# Editing a nanobody against a PemK/MazF family toxin

The target is a type II toxin-antitoxin system PemK/MazF family toxin from Actinomycetes: MPRYGEIWTVGHPADPEILPRVPHLVISGDLYNDAGLGAIVVEIDPNQLRAPELHQPIPGLGTAMLDRLAWYPQNWLREHVGELPDERHDEITRLVRNLIGNA

The starting binder is a nanobody (VHH): QVQLQESGGGLVQAGGSLRLSCAGSGRTDSILVMAWFRQAPGKEREFVSSIYLETGYTVYRDSVKGRFTIARDNAANAVYLQMNSLKPEDTAVYYCAAGTSDSDSLYWGQGTQVTVSS

Computed backbone of the complex, before any changes:
């Protein structure tokens, strides 16, 4: 089960070339993740450094692009490659929430 | 249960262009990604391009990058592959594939022949 703050590569189970990807950061909450349907993630881009408020460095892996949200089935999260340090959870959560509009 | 139907294949001279289309039917709401593969006689099927439908994220095989474009066809719940600057080595049967939320396997179309003459 993926957890909030975990970093995984994404790929299709039958052919990884379909979605050969840089790592993604899980930003969905663990209650949702435990349902086993999917995960909400943001892309980690190894080369992007532009908009600081929306782009957060992940040492060793690249930059979490908090404005590039995606959903994938959990079995498309292929390799666990890292975790967001615990001390960063509150700030990342705040920044992601600020991107979600009022309803 | 997704069915895929390719169209647009044919004979074209080197340097020419073709547009392939892939139309989905059945449980199309389960489709997350669509892709193109190709297979020349006596060779293994190889990946060409894919698009993740929710985000529009695209992937290309290195040998077609800059020449081929995959995109959604808004009119028909479909995708297309625009193939420009075609070379004889692009000659193959081109297959559409779909990855869905409810299966680890790919759904495949029947294929469309592309032949590029020198």
């Amino acid at each position: 089960m993926p957890r909030y703050g975990e970093i995984w590569t994404v790929g299709h189970p039958a052919d990884p070339e379909i979605l050969p990807r840089v790592p993604h950061l899980v930003i969905s909450g663990d209650l949702y993740n435990d349902a086993g349907l999917g995960a909400i993630v943001v892309e980690i881009d190894p080369n992007q450094l532009r908009a600081p408020e929306l782009h957060q460095p992940i040492p060793g892996l690249g930059t979490a692009m908090l404005d590039r949200l995606a959903w994938y089935p959990q079995n498309w999260l292929r390799e666990h490659v890292g975790e967001l340090p615990d001390e960063r959870h509150d700030e990342i959560t705040r920044l992601v929430r600020n991107l979600i509009g009022n309803a | 249960q997704v069915q895929l139907q390719e169209s647009g294949g044919g004979l074209v001279q080197a340097g020419g262009s073709l547009r392939l289309s892939c139309a989905g039917s059945g449980r199309t709401d389960s489709i997350l990604v669509m892709a193109w593969f190709r297979q020349a006689p006596g060779k293994e099927r190889e990946f060409v391009s894919s698009i993740y439908l929710e985000t529009g994220y695209t992937v290309y095989r290195d040998s077609v990058k800059g020449r081929f474009t995959i995109a959604r066809d808004n009119a028909a719940n479909a995708v297309y592959l625009q193939m420009n600057s075609l070379k004889p080595e692009d000659t193959a049967v081109y297959y559409c594939a779909a990855g869905t939320s409810d299966s680890d396997s790919l759904y495949w179309g029947q294929g469309t022949q592309v032949t590029v003459s020198s």

Residues are numbered sequentially along each chain, without an antibody numbering scheme. Every structure and every effect on binding described here is computed, and none is measured.

The site spans two stretches of the target. One runs from His12 to Pro20, mostly loop, with Glu17 and Ile18 in a helical turn. The other includes strand residues Ala70 to Pro73 and helical Asn75 and Trp76. The nanobody meets them with its three CDR loops and framework residues Phe37 and Phe47. Edits always refer to the nanobody, and each trial builds on the best design so far.

## Trial 1: L32V/E54A/L106D

Grafting L32V/E54A/L106D onto the starting design is predicted to loosen its grip sharply. Before the edits, Leu32 in CDR1 packs against the target's Trp71, Pro73 and Trp76, Glu54 in CDR2 grazes Trp71, and Leu106 in CDR3 rests on His12 and Ile18. The variant has no reliable pose and is dropped. Shortening one leucine and replacing the other with a charge could both cost hydrophobic packing.

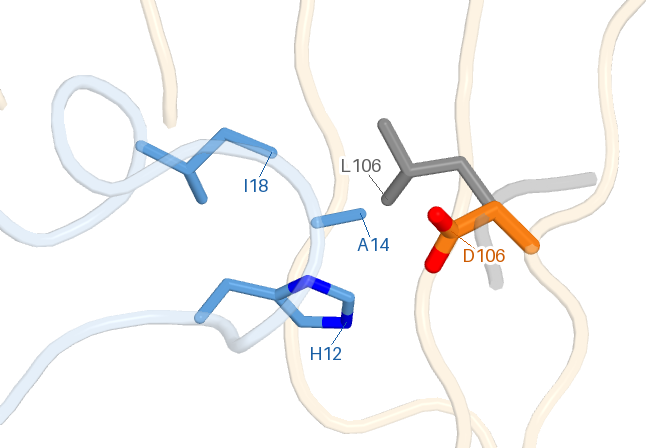
L106D overlaid on the earlier pose near His12, Ala14 and Ile18, with the old side chain gray, the new one orange and target residues blue. In every panel, a dashed line is a polar contact in that particular model; the text counts only contacts that most of the models share.

## Trial 2: D102T

D102T weakens predicted binding and is set aside. Asp102 in CDR3 has no steady contact with the target, and the threonine variant cannot be placed with confidence, so contacts do not explain the loss.

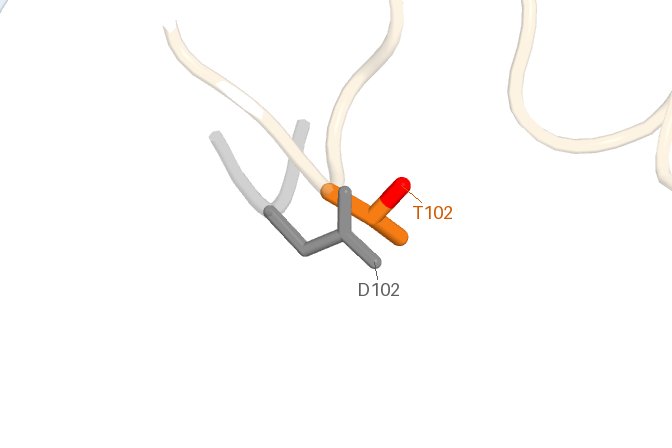
D102T, with no target residue close enough to draw.

## Trial 3: S105L

The computed outcome of S105L is a much less stable complex. Ser105 in CDR3 only brushes the target's His12. Leucine may be too bulky here, though the variant's pose is too uncertain to show a clash. Serine stays.

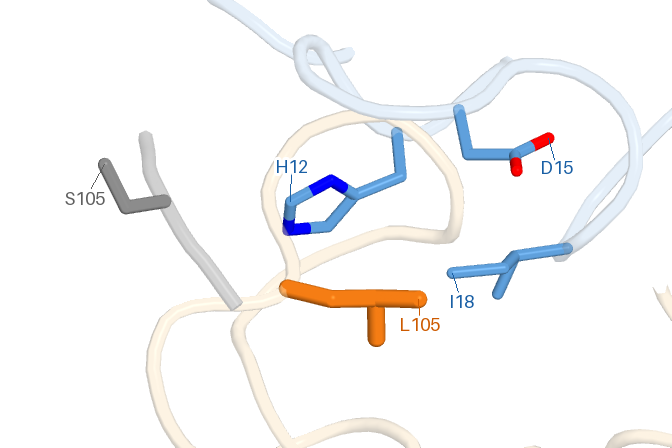
S105L overlaid on the earlier pose near the target's His12, Asp15 and Ile18.

## Trial 4: L32Y

For the L32Y variant, predicted affinity declines steeply. Leu32 nestles against the rings of the target's Trp71, Pro73 and Trp76, while the tyrosine variant finds no convincing pose. A long, rigid ring probably suits this patch less well than leucine's shape, and the edit is discarded.

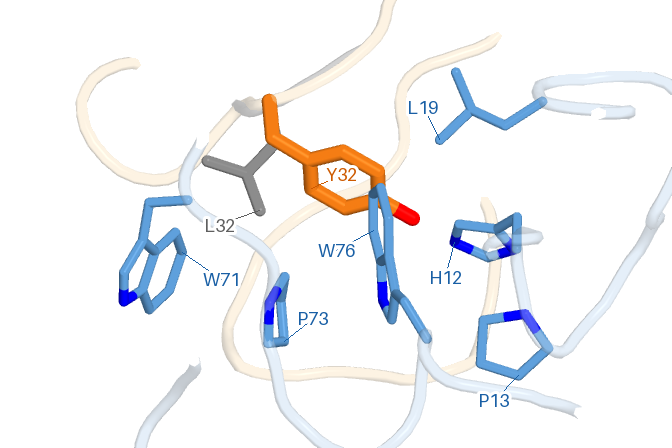
L32Y overlaid on the earlier pose near target residues including Trp71, Pro73 and Trp76.

## Trial 5: Y57W/D104M/L106T

With Y57W/D104M/L106T in place, the target is predicted to be engaged far worse than by the best design so far. Tyr57 in CDR2 has no steady partner, but Asp104 in CDR3 packs on the target's Pro13 and hydrogen-bonds to Asn75. Methionine is a poor substitute in such a bond, and threonine offers Ile18 less nonpolar surface than Leu106. Without a dependable pose the cause stays open, and all three edits go.

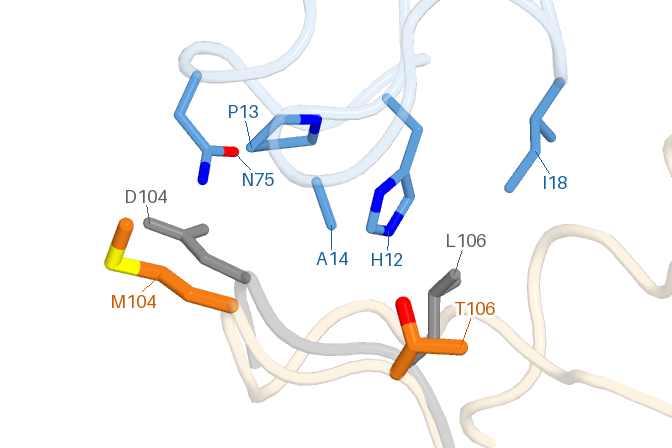
D104M and L106T overlaid on the earlier pose near the target's His12, Pro13, Ala14, Ile18 and Asn75.

## Trial 6: A35D/S50T/Y57F

Incorporating A35D/S50T/Y57F is expected to reduce affinity greatly. Ala35 in CDR1 lightly touches the target's Ile18, while Ser50 in CDR2 packs against that residue and hydrogen-bonds to its backbone. Aspartate could put a charge against this greasy side chain, and threonine could crowd it. The variant, which also removes Tyr57's hydroxyl, has no trustworthy pose and is dropped.

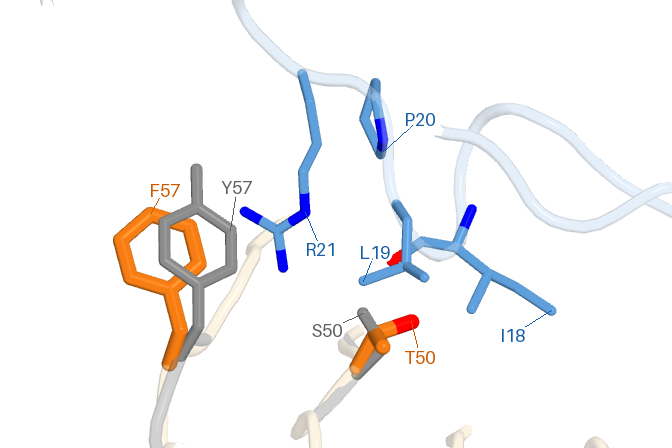
Y57F and S50T overlaid on the earlier pose near the target's Ile18, Leu19, Pro20 and Arg21.

## Trial 7: S50T

Grafting S50T alone onto the best design so far greatly loosens its modelled grip, and the pose becomes uncertain. Threonine keeps a hydroxyl, but its extra methyl may disrupt the close approach to the target's Ile18 backbone. This edit could by itself account for the previous result, so Ser50 stays.

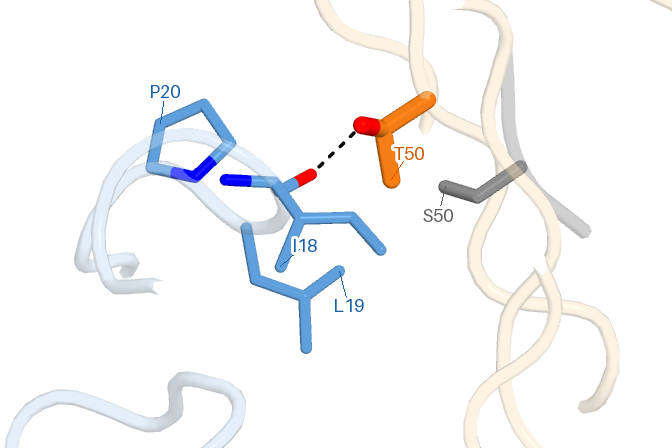
S50T beside the target's Ile18, Leu19 and Pro20.

## Trial 8: Y52F

Y52F weakens predicted binding severely. Tyr52 in CDR2 packs against the target's Leu19, Tyr72 and Trp76 and hydrogen-bonds to the backbone of Trp71. Phenylalanine lacks the hydroxyl, which may be what steadies a ring here in this design. No clear pose emerges, and the edit is not kept.

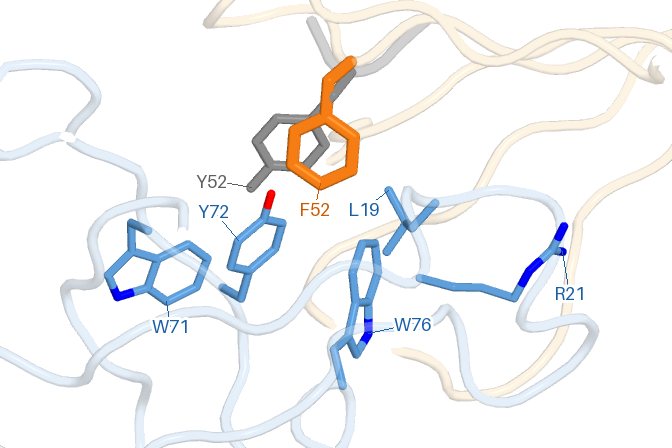
Y52F near the target's Leu19, Arg21, Trp71, Tyr72 and Trp76.

## Trial 9: Y52W/Y57I/G99E

The predicted outcome of Y52W/Y57I/G99E is a strongly destabilized complex. Tryptophan enlarges the ring beside the target's Leu19 and Tyr72, and isoleucine replaces the unengaged Tyr57. Glutamate adds bulk and charge in CDR3, where Gly99 just reaches the target's His12. Crowding is plausible, but the pose is unresolved, and the set is discarded.

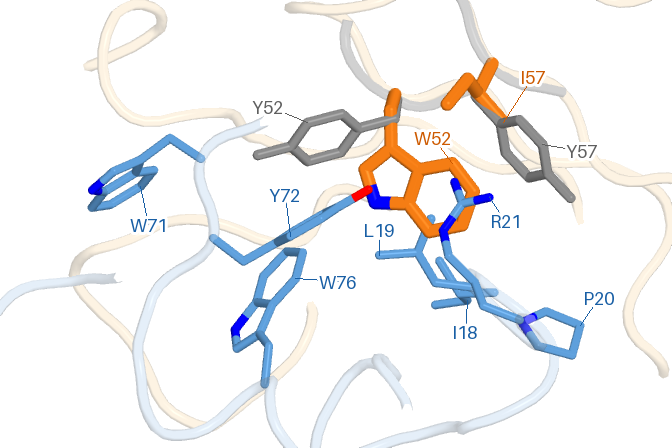
Y52W and Y57I overlaid on the earlier pose near target residues including Leu19, Pro20, Trp71 and Tyr72.

## Trial 10: E54R/Y57T/L106W

For the E54R/Y57T/L106W variant, computed affinity declines. The edits reverse a charge near the target's Trp71, shrink position 57, and replace the leucine on His12 and Ile18 with a large ring. The variant cannot be positioned reliably and no edit can be singled out, so the starting design still stands.

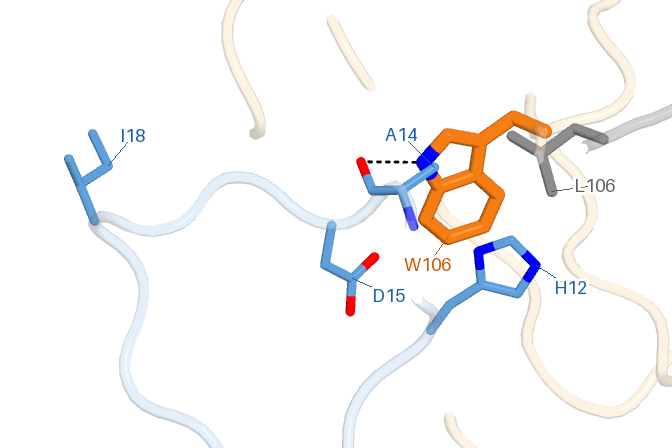
L106W near the target's His12, Ala14, Asp15 and Ile18.

## Trial 11: Y57R

With Y57R in place, the target is predicted to be engaged far better than by the best design so far. Where Tyr57 has no steady contact, Arg57 packs against the target's Pro20 and Glu43 and forms a salt bridge with Glu43, a strand residue. The binder's Val59 also gains contact with the target's Leu19.

Arginine seems well suited here because its long stem can lie along the proline while its positive tip reaches the carboxylate. Y57R is carried forward.

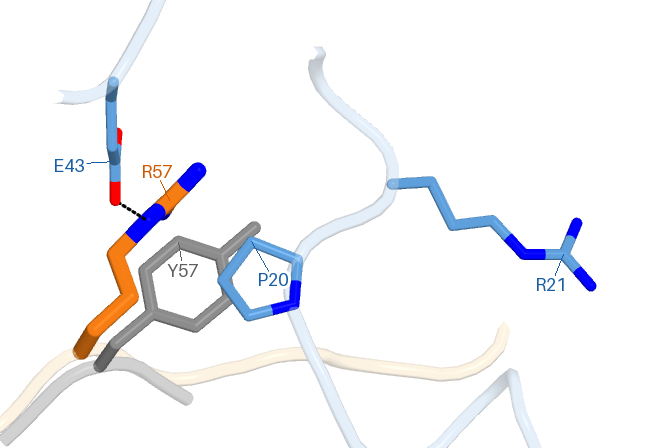
Y57R beside the target's Pro20, Arg21 and Glu43.

## Trial 12: L32Y/S50L/S105V

Incorporating L32Y/S50L/S105V is predicted to reduce affinity sharply, and no credible pose remains. L32Y has already fared badly alone, leucine lacks Ser50's hydroxyl for bonding to the target's Ile18, and valine adds bulk near His12. Arg57 does not make up for the combination, which is dropped.

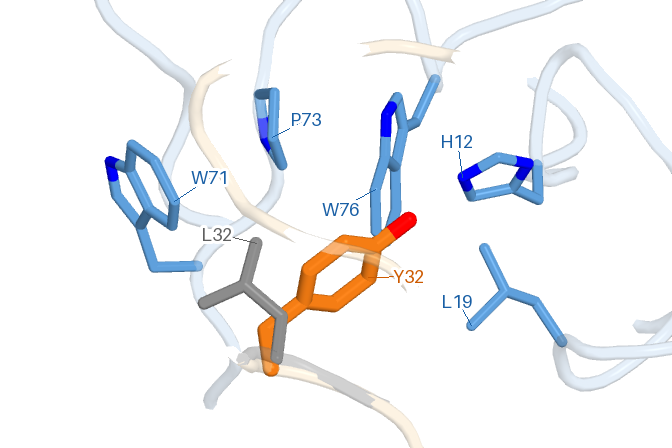
L32Y overlaid on the earlier pose near the target's His12, Leu19, Trp71, Pro73 and Trp76.

## Trial 13: L32T/T100P/D104E

Grafting L32T/T100P/D104E onto the best design so far is expected to loosen its grip greatly. Threonine offers the target's Trp71 and Trp76 less to pack against than Leu32. Proline may constrain CDR3 where Thr100 skims Trp76, and the longer glutamate may misalign Asp104's bond to the target's Asn75. The pose is too uncertain to test these ideas, and none of the edits is kept.

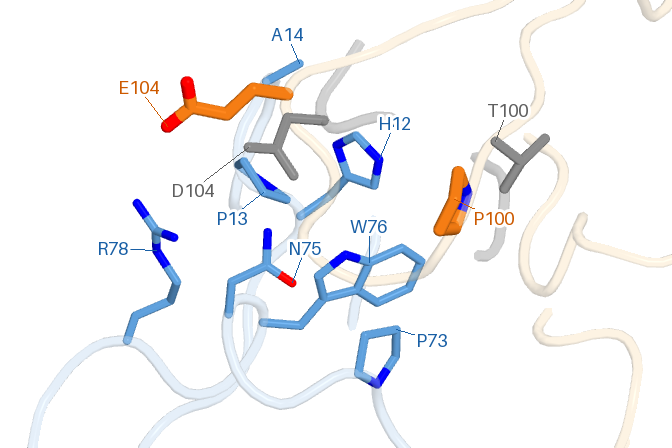
D104E and T100P overlaid on the earlier pose near target residues including Pro13, Asn75 and Trp76.

## Trial 14: L32I/T100S/L106D

L32I/T100S/L106D weakens predicted binding drastically. Isoleucine changes the branching at position 32, and serine trims a side chain that hardly meets the target's Trp76. Aspartate may suit the site least, since Leu106 now lies against the target's His12, Ala14 and Ile18, near acidic Asp15. The variant lacks a settled pose and is set aside.

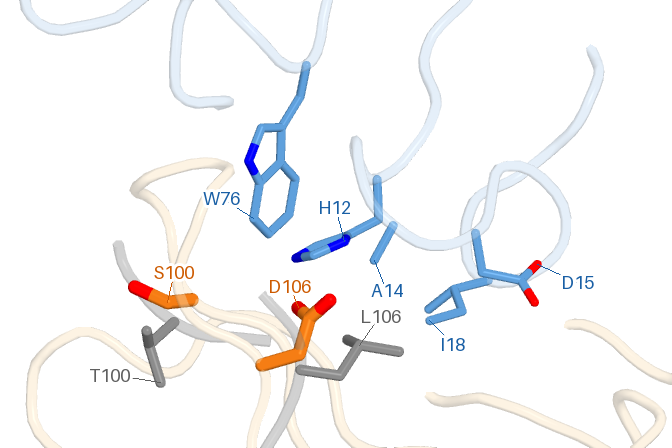
L106D and T100S overlaid on the earlier pose near the target's His12, Ala14, Asp15, Ile18 and Trp76.

## Trial 15: Y52I/V59E/L106Y

The modelled outcome of Y52I/V59E/L106Y is a far less stable complex. Isoleucine gives up Tyr52's bond to the target's Trp71 backbone. Glutamate brings a charge to where Val59 in CDR2 packs on Leu19 and Pro20, and tyrosine enlarges Leu106 beside His12. With no reliable pose, the loss cannot be assigned to one edit, and the set is dropped.

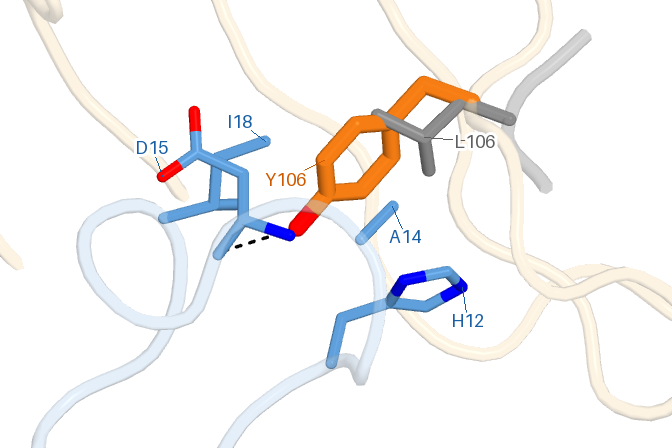
L106Y near the target's His12, Ala14, Asp15 and Ile18.

## Trial 16: S30T

For the S30T variant, predicted affinity holds roughly steady. Neither residue at this CDR1 position makes lasting contact with the target. The binder's Arg57 comes near the target's like-charged Arg68, with no evident net cost. The best design so far is unchanged.

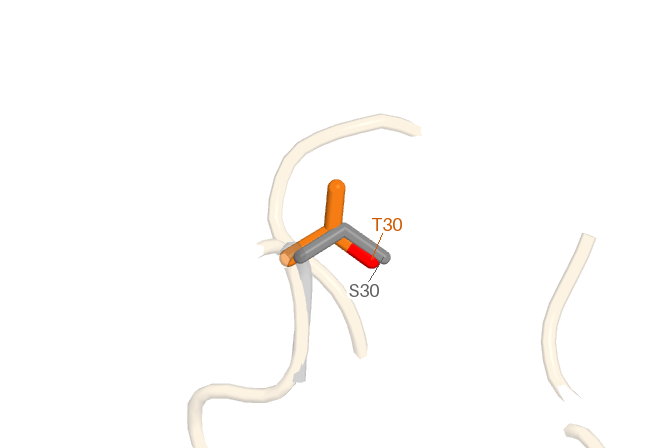
S30T, with no target residue near enough to show.

## Trial 17: R57Y/S101P/S105D

With R57Y/S101P/S105D in place, the target is predicted to be engaged worse than by the best design so far. Tyr57 still touches the target's Pro20, but the Glu43 salt bridge is gone. In CDR3, Pro101 gains packing on the target's Pro73, while Asp105 only grazes His12 and Ala14. The binder's Thr55 and Val59 lose their packing on the target's Ala70 and Pro20, respectively. Given trial 11, the missing arginine is the likeliest cause, and Arg57 stays.

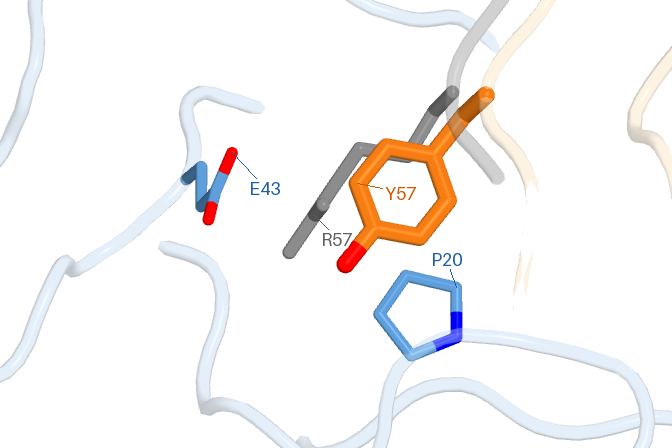
R57Y beside the target's Pro20 and Glu43.

## Trial 18: S30T/Y52I/E54R

Incorporating S30T/Y52I/E54R is predicted to boost affinity. Thr30 stays clear of the target. Ile52 only brushes the target's Ile18, Leu19, Pro20 and Tyr72, giving up tyrosine's firmer packing and its bond to the Trp71 backbone. Glu54 also bonds to that backbone in the Y57R design, whereas Arg54 merely grazes Trp71. The target's Leu19 gains contact with the binder's Val33 and loses it with Val59.

These contacts do not explain the gain. S30T is neutral alone, and the other two edits have each appeared in a losing combination, so context probably matters. All three are carried forward.

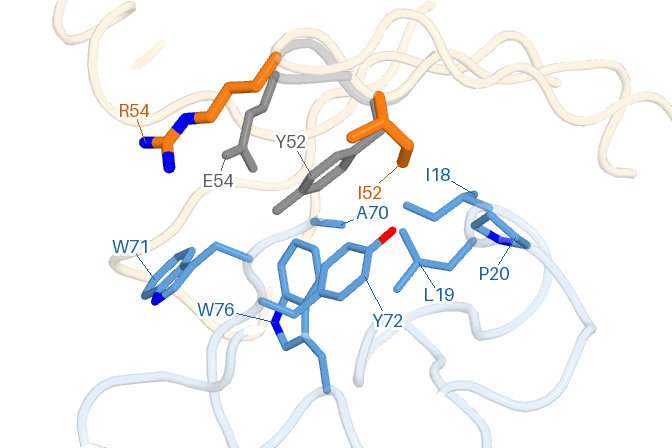
Y52I and E54R near target residues including Leu19, Pro20, Trp71 and Tyr72.

## The best design overall

The best design carries S30T/Y52I/E54R/Y57R: QVQLQESGGGLVQAGGSLRLSCAGSGRTDTILVMAWFRQAPGKEREFVSSIILRTGRTVYRDSVKGRFTIARDNAANAVYLQMNSLKPEDTAVYYCAAGTSDSDSLYWGQGTQVTVSS

It is predicted to bind far better than the starting design, with a confidently modelled interface.

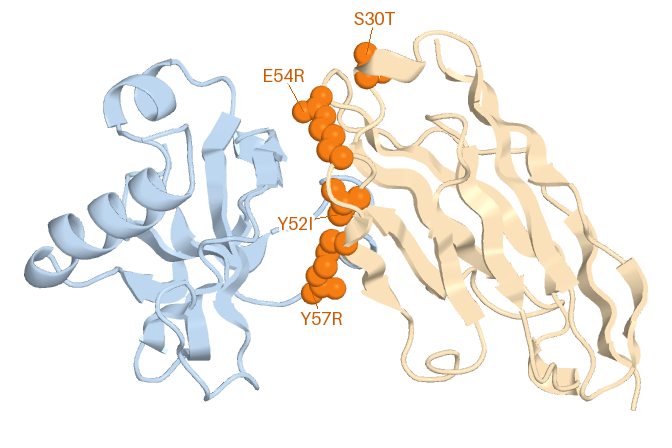
The final complex, with the target pale blue, the binder pale orange and side chains that differ from the start shown as orange spheres.

## What this target wants from a binder

The predictions favor a hydrophobic core around the target's Ile18, supplied by the binder's Val33, Ala35, Phe37 and Phe47, with a small Ser50 bonding to the Ile18 backbone. They favor leucine at 32 against the target's Trp71, Pro73 and Trp76, and nonpolar side chains at 59 and 106 against Pro20 and His12.

Among charged residues, the clearest preference is arginine at 57, paired with the target's Glu43. Asp104, bonded to the target's Asn75, also looks worth keeping, although it, Val59 and Leu106 are only ever changed alongside other positions. Position 52 appears to depend on context: tyrosine outperforms phenylalanine in the starting design, yet isoleucine serves alongside Thr30, Arg54 and Arg57.

The predictions argue against extra bulk at 32, 50 and 105 and, less firmly, against acidic residues on the hydrophobic contacts at 35, 59 and 106. They also favor retaining Asp102, even though it makes no steady contact with the target.